Q: What is the target, and what are the sequences? The target is a nuclear transport factor 2 family protein from Sphingosinicella, possibly one domain of a longer chain: MSDERDDLQAVERAFWFGDAEHYRACLTPGCLMVFPGMGIVGRKQLIAGIEAGPRWSAVSFQDWRRDDPQEGVAIVAYRATATRAGMDAPYRALCGSVHVRDGGRWRLAFHQQSIEG
The binder is an antibody Fv, with heavy (H:) and light (L:) variable domains, numbered sequentially along each chain. The starting design is: VH: QVQLVESGGGVVQPGRSLRLSCAASGFTFSDVAMHWVRQAPGKGLEWVAVIGKSGKTKYYTDSVKGRFTISRDNSKNTLYLQMNTLRAEDTAVYYCARWRFDLYSPNLFGLDVWGKGTTVTVSS VL: DIQMTQSPSSLSASVGDRVTITCRASQSIGIHLNWYQQKPGKAPKLLIYAASSLQSGVPSRFSGSGSGTDFTLTISSLQPEDFATYYCQQLDIISSTFGGGTKVEIK

This is the structural model for those sequences.
């Protein structure tokens, strides 16, 4: 089975497309996220929100940067451009995430999206 | 035209069951979350339950947990509320309501479309 | 559970009056607060969502403000069709609570 330890763009993309089951499997227990509408949400509210809300059809990342401030902790920042059915214009956001190693795999501990004005 | 229509209300004895239905038309039912909200005679609004668009995620107010089950059939554009072990305090008009939730929008929407309600009376 | 305390429970006002209704949450809810109008025998109608955003088709005399725990609905110049009961609602994806309502009656 492929080890995801070095491909955080793929890990990040999986959250943009993933369903509630993916989130249940790949979030840390204490995960926090910040979204433009819902604000600060924890794991339970996030999983409910993913199930309740629209799904992305496509996403691309620009200006990707990664810093590992310590072993097993990775910070990523990027610009996302995403589209879905019914949109007149792409969704654009500046994003940040914190991934942590747990059991030989990366789990998402924090994610924020800020709509790019 | 966007419309929600409830049905299945009636008069029943305590301990019995009823199943409410809410028929949706004029929008893509499978794209939205749905709620049940009730209102006892002469009283305010009380939230009952929510179901996510795929039907997998469900949440209930404490007073109905274990007795009520929210469900949906997206192929029939229909929302359901199965109400078991009914009590006198469940007597109310029951409304279904639409929530166009969007996690990525800067604006959270409220319950923007409501049905006319269906009346449930639980009495001996 | 989040408790929503709405005040006053009722008020009497005349056409043209400025009316203010308040809603207080037992803990911070950010801007996750909606306002509804309900007339007798009818379903509630959404007025304000996300604390201050006006629902389409709602007259501009209605406005909402606040964040965190303290929220206000204002009707800047009361009209005859505005005599109704008003409810605030905390709405989160996993739970919701309505305030007790404010009945606005003609003086």

A: Proteins of this family share a compact fold of helices packed against a curved sheet. No laboratory measurements enter this discussion; structures and binding effects alike are computational predictions.

Q: Where does the starting design sit?

A: It is modelled on a helix running from target K44 to A52, with nearby loops carrying F35 to M38 and G53 to W56, plus R84, Y91 and Q113. H:K53, H:S54 and H:T57 in CDR-H2 meet the helix end around E51. In CDR-H3, H:F101 packs on M38, G49, A52 and G53, H:D102 forms a salt bridge with R84, and H:Y104 lies against F35, W56, Y91 and Q113. On the light chain, L:H32 meets M38, and L:I93 packs on M38, Q45, A48 and G49.

Q: Take H:D31->W + H:G55->H + H:D102->E. How does this design compare with the template, here the starting design?

A: It is strongly disfavored by the calculation, and the template stays. H:D31 and H:G55 make only marginal contact with target A52 and E51, while H:D102 holds the salt bridge with R84. The new complex is not modelled reliably enough to read its contacts. Glutamate keeps the negative charge, so the bulk of the other two side chains may matter more, but the replacements are not separated.

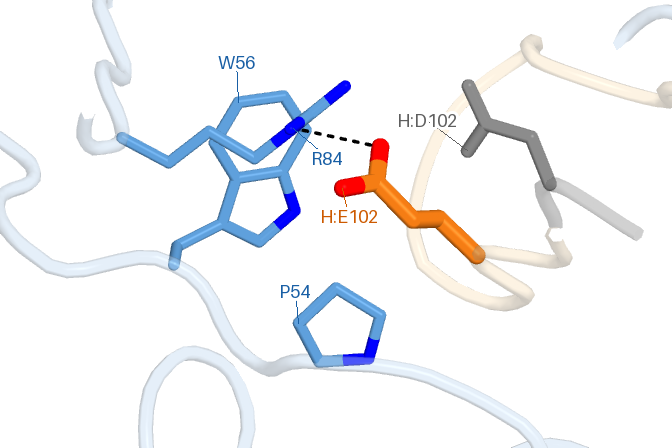
H:D102->E near target P54, W56 and R84, with the old side chain gray, the new one orange and the target's residues blue. Dashes in these pictures mark polar contacts in a single prediction; the text goes by what most predictions agree on, which may be fewer bonds.

Q: What about H:S54->A + H:F101->G + H:S105->G?

A: Predicted affinity is far lower, so the template is unchanged. H:S54 hydrogen-bonds to target E51, H:F101 packs on M38, G49, A52 and G53, and the backbone of H:S105 bonds to the backbone of G37. No trustworthy pose shows what replaces them. Glycine has no side chain to fill the place of phenylalanine, a likely part of the loss.

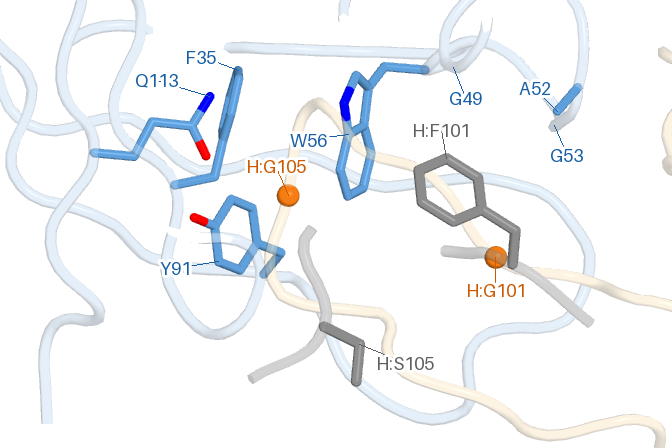
H:F101->G and H:S105->G, with target F35, G49, A52, G53, W56, Y91 and Q113.

Q: And H:S54->D + H:F101->Y + L:I94->K?

A: This is predicted to be strongly deleterious; the template stands. H:S54 again starts bonded to target E51, H:F101 sits in its nonpolar patch, and L:I94 packs on K44. The variant's contacts cannot be read with confidence. One plausible reason is charge: aspartate would face acidic E51, and lysine would face K44.

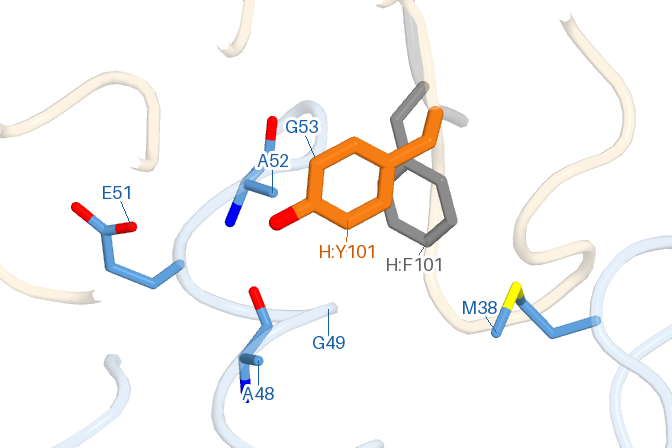
H:F101->Y laid onto the earlier design's pose, with target M38, A48, G49, E51, A52 and G53.

Q: Now H:T57->V + H:W99->Y + H:R100->I?

A: The calculation favors this design, and it becomes the template. H:T57 packs on target E51; H:V57 keeps that contact and adds A48, as a nonpolar side chain plausibly would beside alanine. H:Y99 packs on A52, where H:W99 has no steady contact. H:R100 and H:I100 both lack one. H:K53 gains a backbone hydrogen bond to E51, although H:S105 loses its bond to G37 and H:L108 its packing on G37 and M38. The three replacements share the credit.

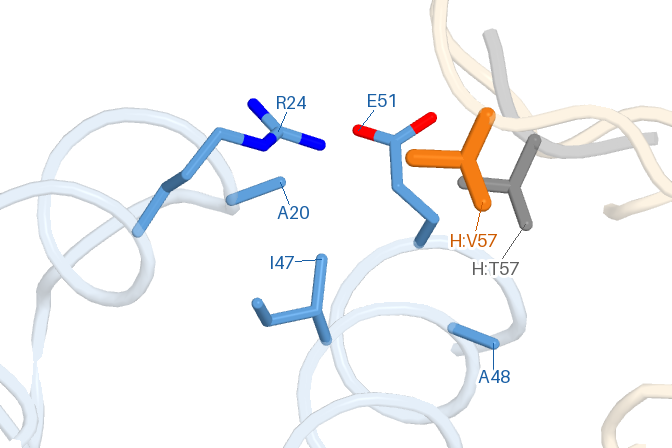
H:T57->V, with target A20, R24, I47, A48 and E51.

Q: On that template, what does H:G55->E + H:D102->E + L:I93->H do?

A: It is disfavored, and the template is kept. H:E102 retains the salt bridge with target R84 and also packs on it, so a lost salt bridge is not the explanation. H:E55, like H:G55, only grazes E51. L:H93 still packs on M38, A48 and G49 but gives up Q45, while H:Y104 loses a hydrogen bond to R55. H:K56 gains contacts with E21, R24 and E51, which evidently do not compensate. Histidine's greater polarity may suit this patch less well than isoleucine.

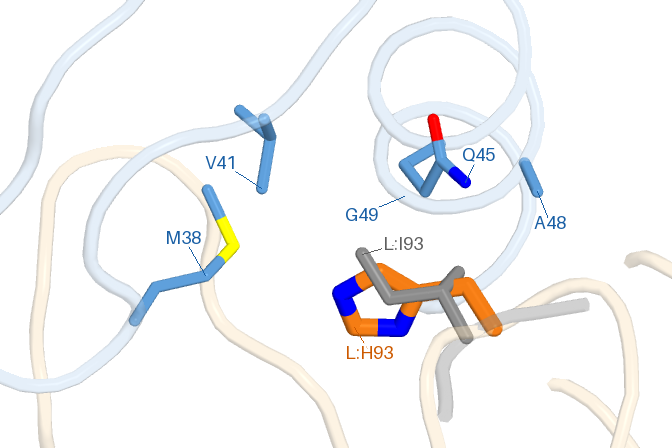
L:I93->H, with target M38, V41, Q45, A48 and G49.

Q: How does H:D31->S + H:S105->D + L:D92->G fare?

A: Predicted affinity is higher, and this design is the new template. The contacts do not explain why. H:D31 slightly touches target A52 and G53, and H:S31 has no steady contact. H:S105 grazes P36, whereas H:D105 grazes G37. L:D92 hydrogen-bonds to Q45, and L:G92 loses that bond. Evidently the bond is not essential in this combination.

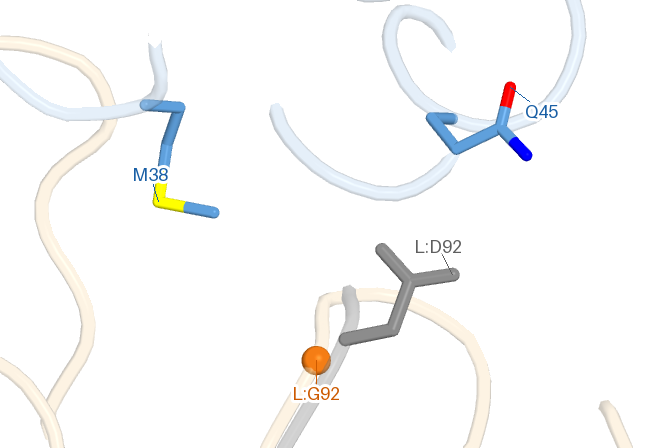
L:D92->G, with target M38 and Q45.

Q: Next, H:Y104->D + H:D105->E + H:P106->L?

A: The calculation strongly disfavors it, leaving the template in place. H:Y104 packs on target F35, W56, Y91 and Q113 and hydrogen-bonds to R55 and W56. H:D104 keeps F35 and W56, including the W56 bond, but loses the rest. H:E105 still only grazes G37, and H:L106 loses the packing on G37 that H:P106 makes. H:L103 and H:L108 pick up contacts with I50 and M38, while H:Y99 loses A52. Aspartate lacks tyrosine's large aromatic ring, which probably contributes.

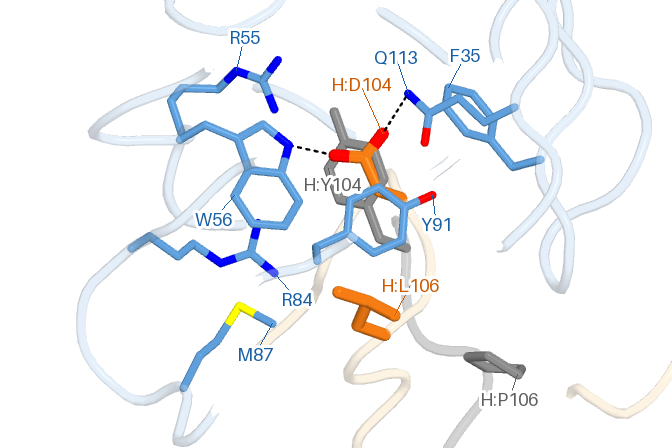
H:Y104->D and H:P106->L, with target F35, R55, W56, R84, M87, Y91 and Q113.

Q: And H:A33->L + H:K53->Q + H:F101->L?

A: This is predicted to be strongly deleterious, so the template remains. H:A33 packs on target A52. H:K53 packs on E51, shares a backbone-to-backbone bond with it, and reaches the backbone of G53 with its side chain. H:F101 packs on M38, G49 and A52. The replacements yield no dependable pose. Glutamine lacks lysine's positive charge beside acidic E51, which may hurt, but no single replacement can be blamed.

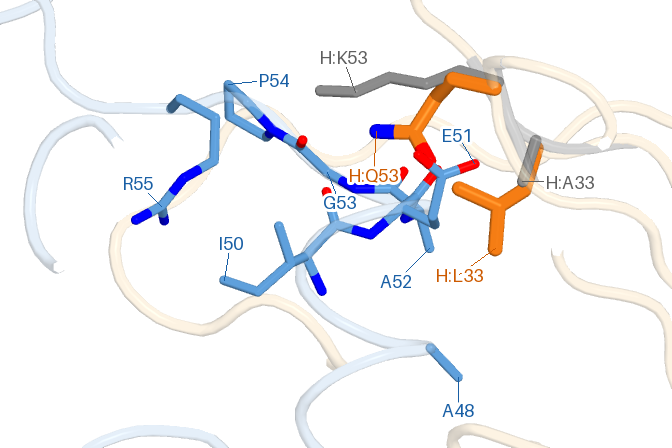
H:K53->Q and H:A33->L laid onto the earlier design's pose, with target A48, I50, E51, A52, G53, P54 and R55.

Q: What happens with H:Y104->L + L:H32->N?

A: Predicted affinity drops sharply, and the template holds. H:L104 still packs on target F35, W56 and Y91, but loses Q113 and the hydrogen bonds to R55 and W56. L:N32 keeps the packing on M38 seen with L:H32, and H:K53 gains packing on G53. Leucine cannot form side-chain hydrogen bonds, so the lost polar contacts are a likely cause, though L:H32->N is not tested alone.

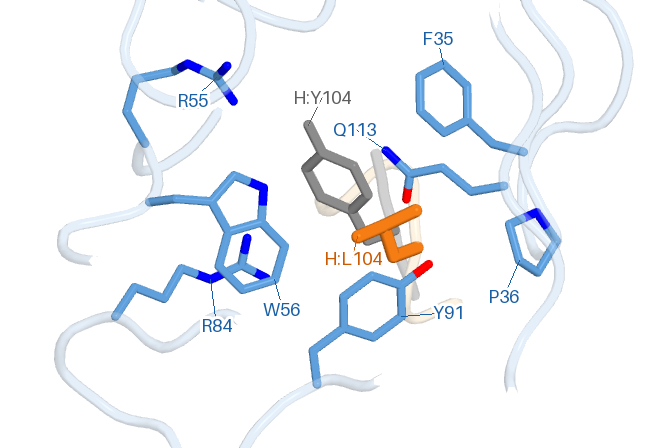
H:Y104->L, with target F35, P36, R55, W56, R84, Y91 and Q113.

Q: How about H:V57->Y + H:Y59->D + L:I93->N?

A: It is disfavored by the calculation; the template does not change. H:Y57 packs on target A48 and E51 just as H:V57 does. H:Y59 packs on K44, but H:D59 makes no steady contact, despite its opposite charge. L:I93 packs on M38, Q45 and A48, while L:N93 merely grazes Q45. Swapping a nonpolar side chain for a polar one plausibly weakens that patch.

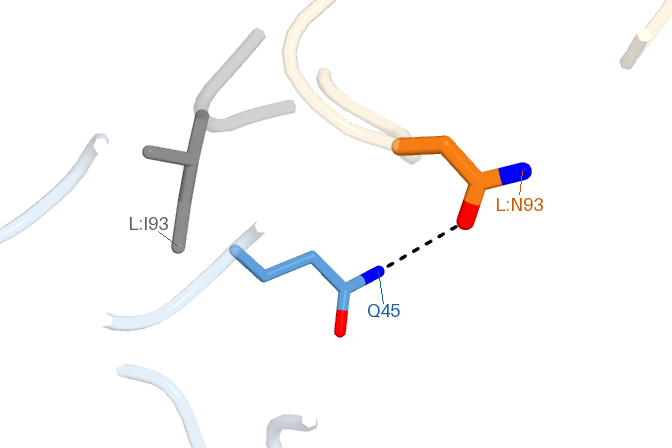
L:I93->N, with the old binder laid onto the new pose and target Q45 shown.

Q: Then H:F101->I + H:D105->F + H:P106->D?

A: It is predicted to be strongly deleterious, and the template stays. H:I101 keeps target M38 and A52 but loses G49. H:F105 packs on M87 and Y91, where H:D105 only grazes G37, and H:D106 still packs on G37 as H:P106 does. H:L103 gains G49 and H:L108 gains M38. New contacts therefore do not rescue the design; isoleucine's lack of an aromatic ring at 101 may be part of the reason.

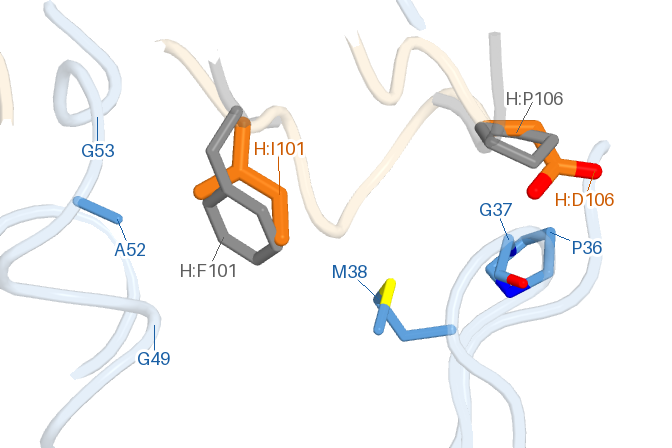
H:F101->I and H:P106->D, with target P36, G37, M38, G49, A52 and G53.

Q: And H:S54->G + H:Y59->H + H:Y104->D?

A: Predicted affinity is far lower, so the template is retained. H:S54 bonds to target E51 through both backbone and side chain; H:G54 keeps only the backbone bond. H:Y59 packs on K44, whereas H:H59 just grazes K44 and A48. H:D104 still packs on F35, W56 and Y91 and bonds to W56 and Q113, but loses the R55 bond. The smaller side chains offer less surface for packing, a probable factor.

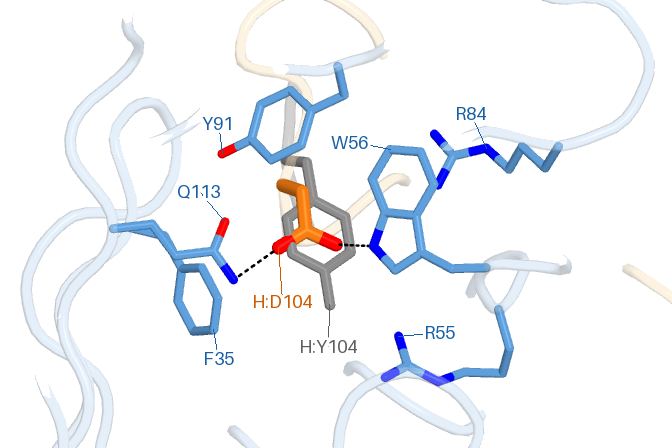
H:Y104->D, with target F35, R55, W56, R84, Y91 and Q113.

Q: What does H:N107->D + H:F109->N do?

A: This pair is predicted to be beneficial and becomes the template. Neither position has a steady target contact before or after, so the interface gives no explanation, and the two effects are not separated.

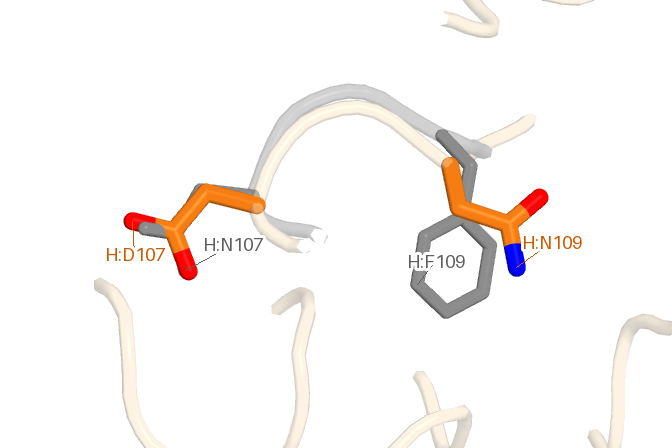
H:F109->N and H:N107->D, with no target residue close enough to be drawn.

Q: And H:A33->V + H:V57->Y + H:Y59->E?

A: The calculation disfavors it, so the template stands. H:A33 packs on target A52, while the larger H:V33 only grazes it. H:Y57 keeps A48 and E51 and adds A52. H:E59 loses the K44 contact of H:Y59. H:K53 exchanges its E51 contacts and side-chain bond to the G53 backbone for a backbone bond to A52 and packing on G53, which H:F101 also reaches. The loss of tyrosine's broad surface at 59 may contribute.

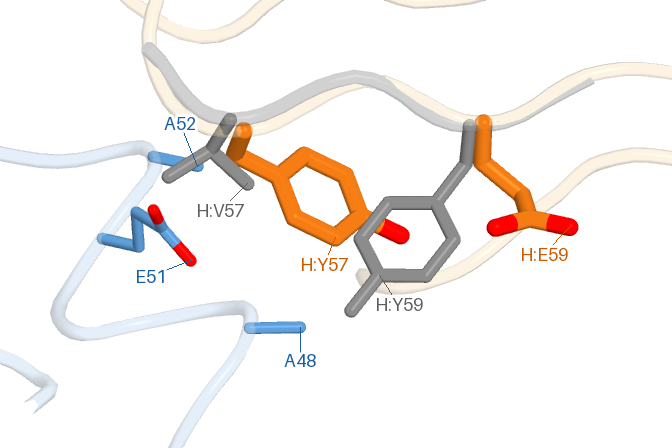
H:V57->Y and H:Y59->E, with the old binder laid onto the new pose and target A48, E51 and A52 shown.

Q: Which design is best overall?

A: The template carrying H:D31->S, H:T57->V, H:W99->Y, H:R100->I, H:S105->D, H:N107->D, H:F109->N and L:D92->G. Its predicted affinity is far higher than the starting design's, and its interface is modelled with confidence. Its sequences are: VH: QVQLVESGGGVVQPGRSLRLSCAASGFTFSSVAMHWVRQAPGKGLEWVAVIGKSGKVKYYTDSVKGRFTISRDNSKNTLYLQMNTLRAEDTAVYYCARYIFDLYDPDLNGLDVWGKGTTVTVSS VL: DIQMTQSPSSLSASVGDRVTITCRASQSIGIHLNWYQQKPGKAPKLLIYAASSLQSGVPSRFSGSGSGTDFTLTISSLQPEDFATYYCQQLGIISSTFGGGTKVEIK

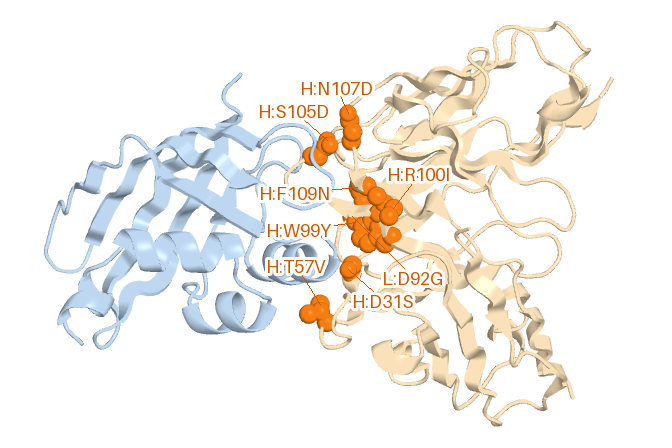
The whole complex, with the target pale blue, the binder pale orange and side chains that differ from the start as orange spheres.

Q: What does this target want from a binder?

A: The predictions favor an aromatic anchor at H:104: tyrosine meets target F35, W56, Y91 and Q113, and both aspartate and leucine appear only in strongly disfavored designs. Phenylalanine at H:101 suits the patch of M38, G49 and A52; glycine, tyrosine, leucine and isoleucine all sit in strongly disfavored combinations.

Around E51, the predictions favor keeping lysine at H:53 and serine at H:54, with valine at H:57. Tyrosine at H:57 keeps the packing but occurs only in disfavored designs. A small alanine at H:33 fits against A52, and tyrosine at H:59 packs on K44, a contact that acids there lose. An acid at H:102 pairs with R84; glutamate can keep that bridge, but its own effect is unresolved.

On the light chain, isoleucine at L:93 looks preferable to histidine or asparagine. What to avoid is shrinking the aromatic anchors, putting polar groups in the L:93 patch, or trusting opposite charge alone to hold K44. Most of these replacements are tested in groups, so each lesson is a lean rather than a proof. The gains at H:107 and H:109 are also a reminder that contacts do not account for everything.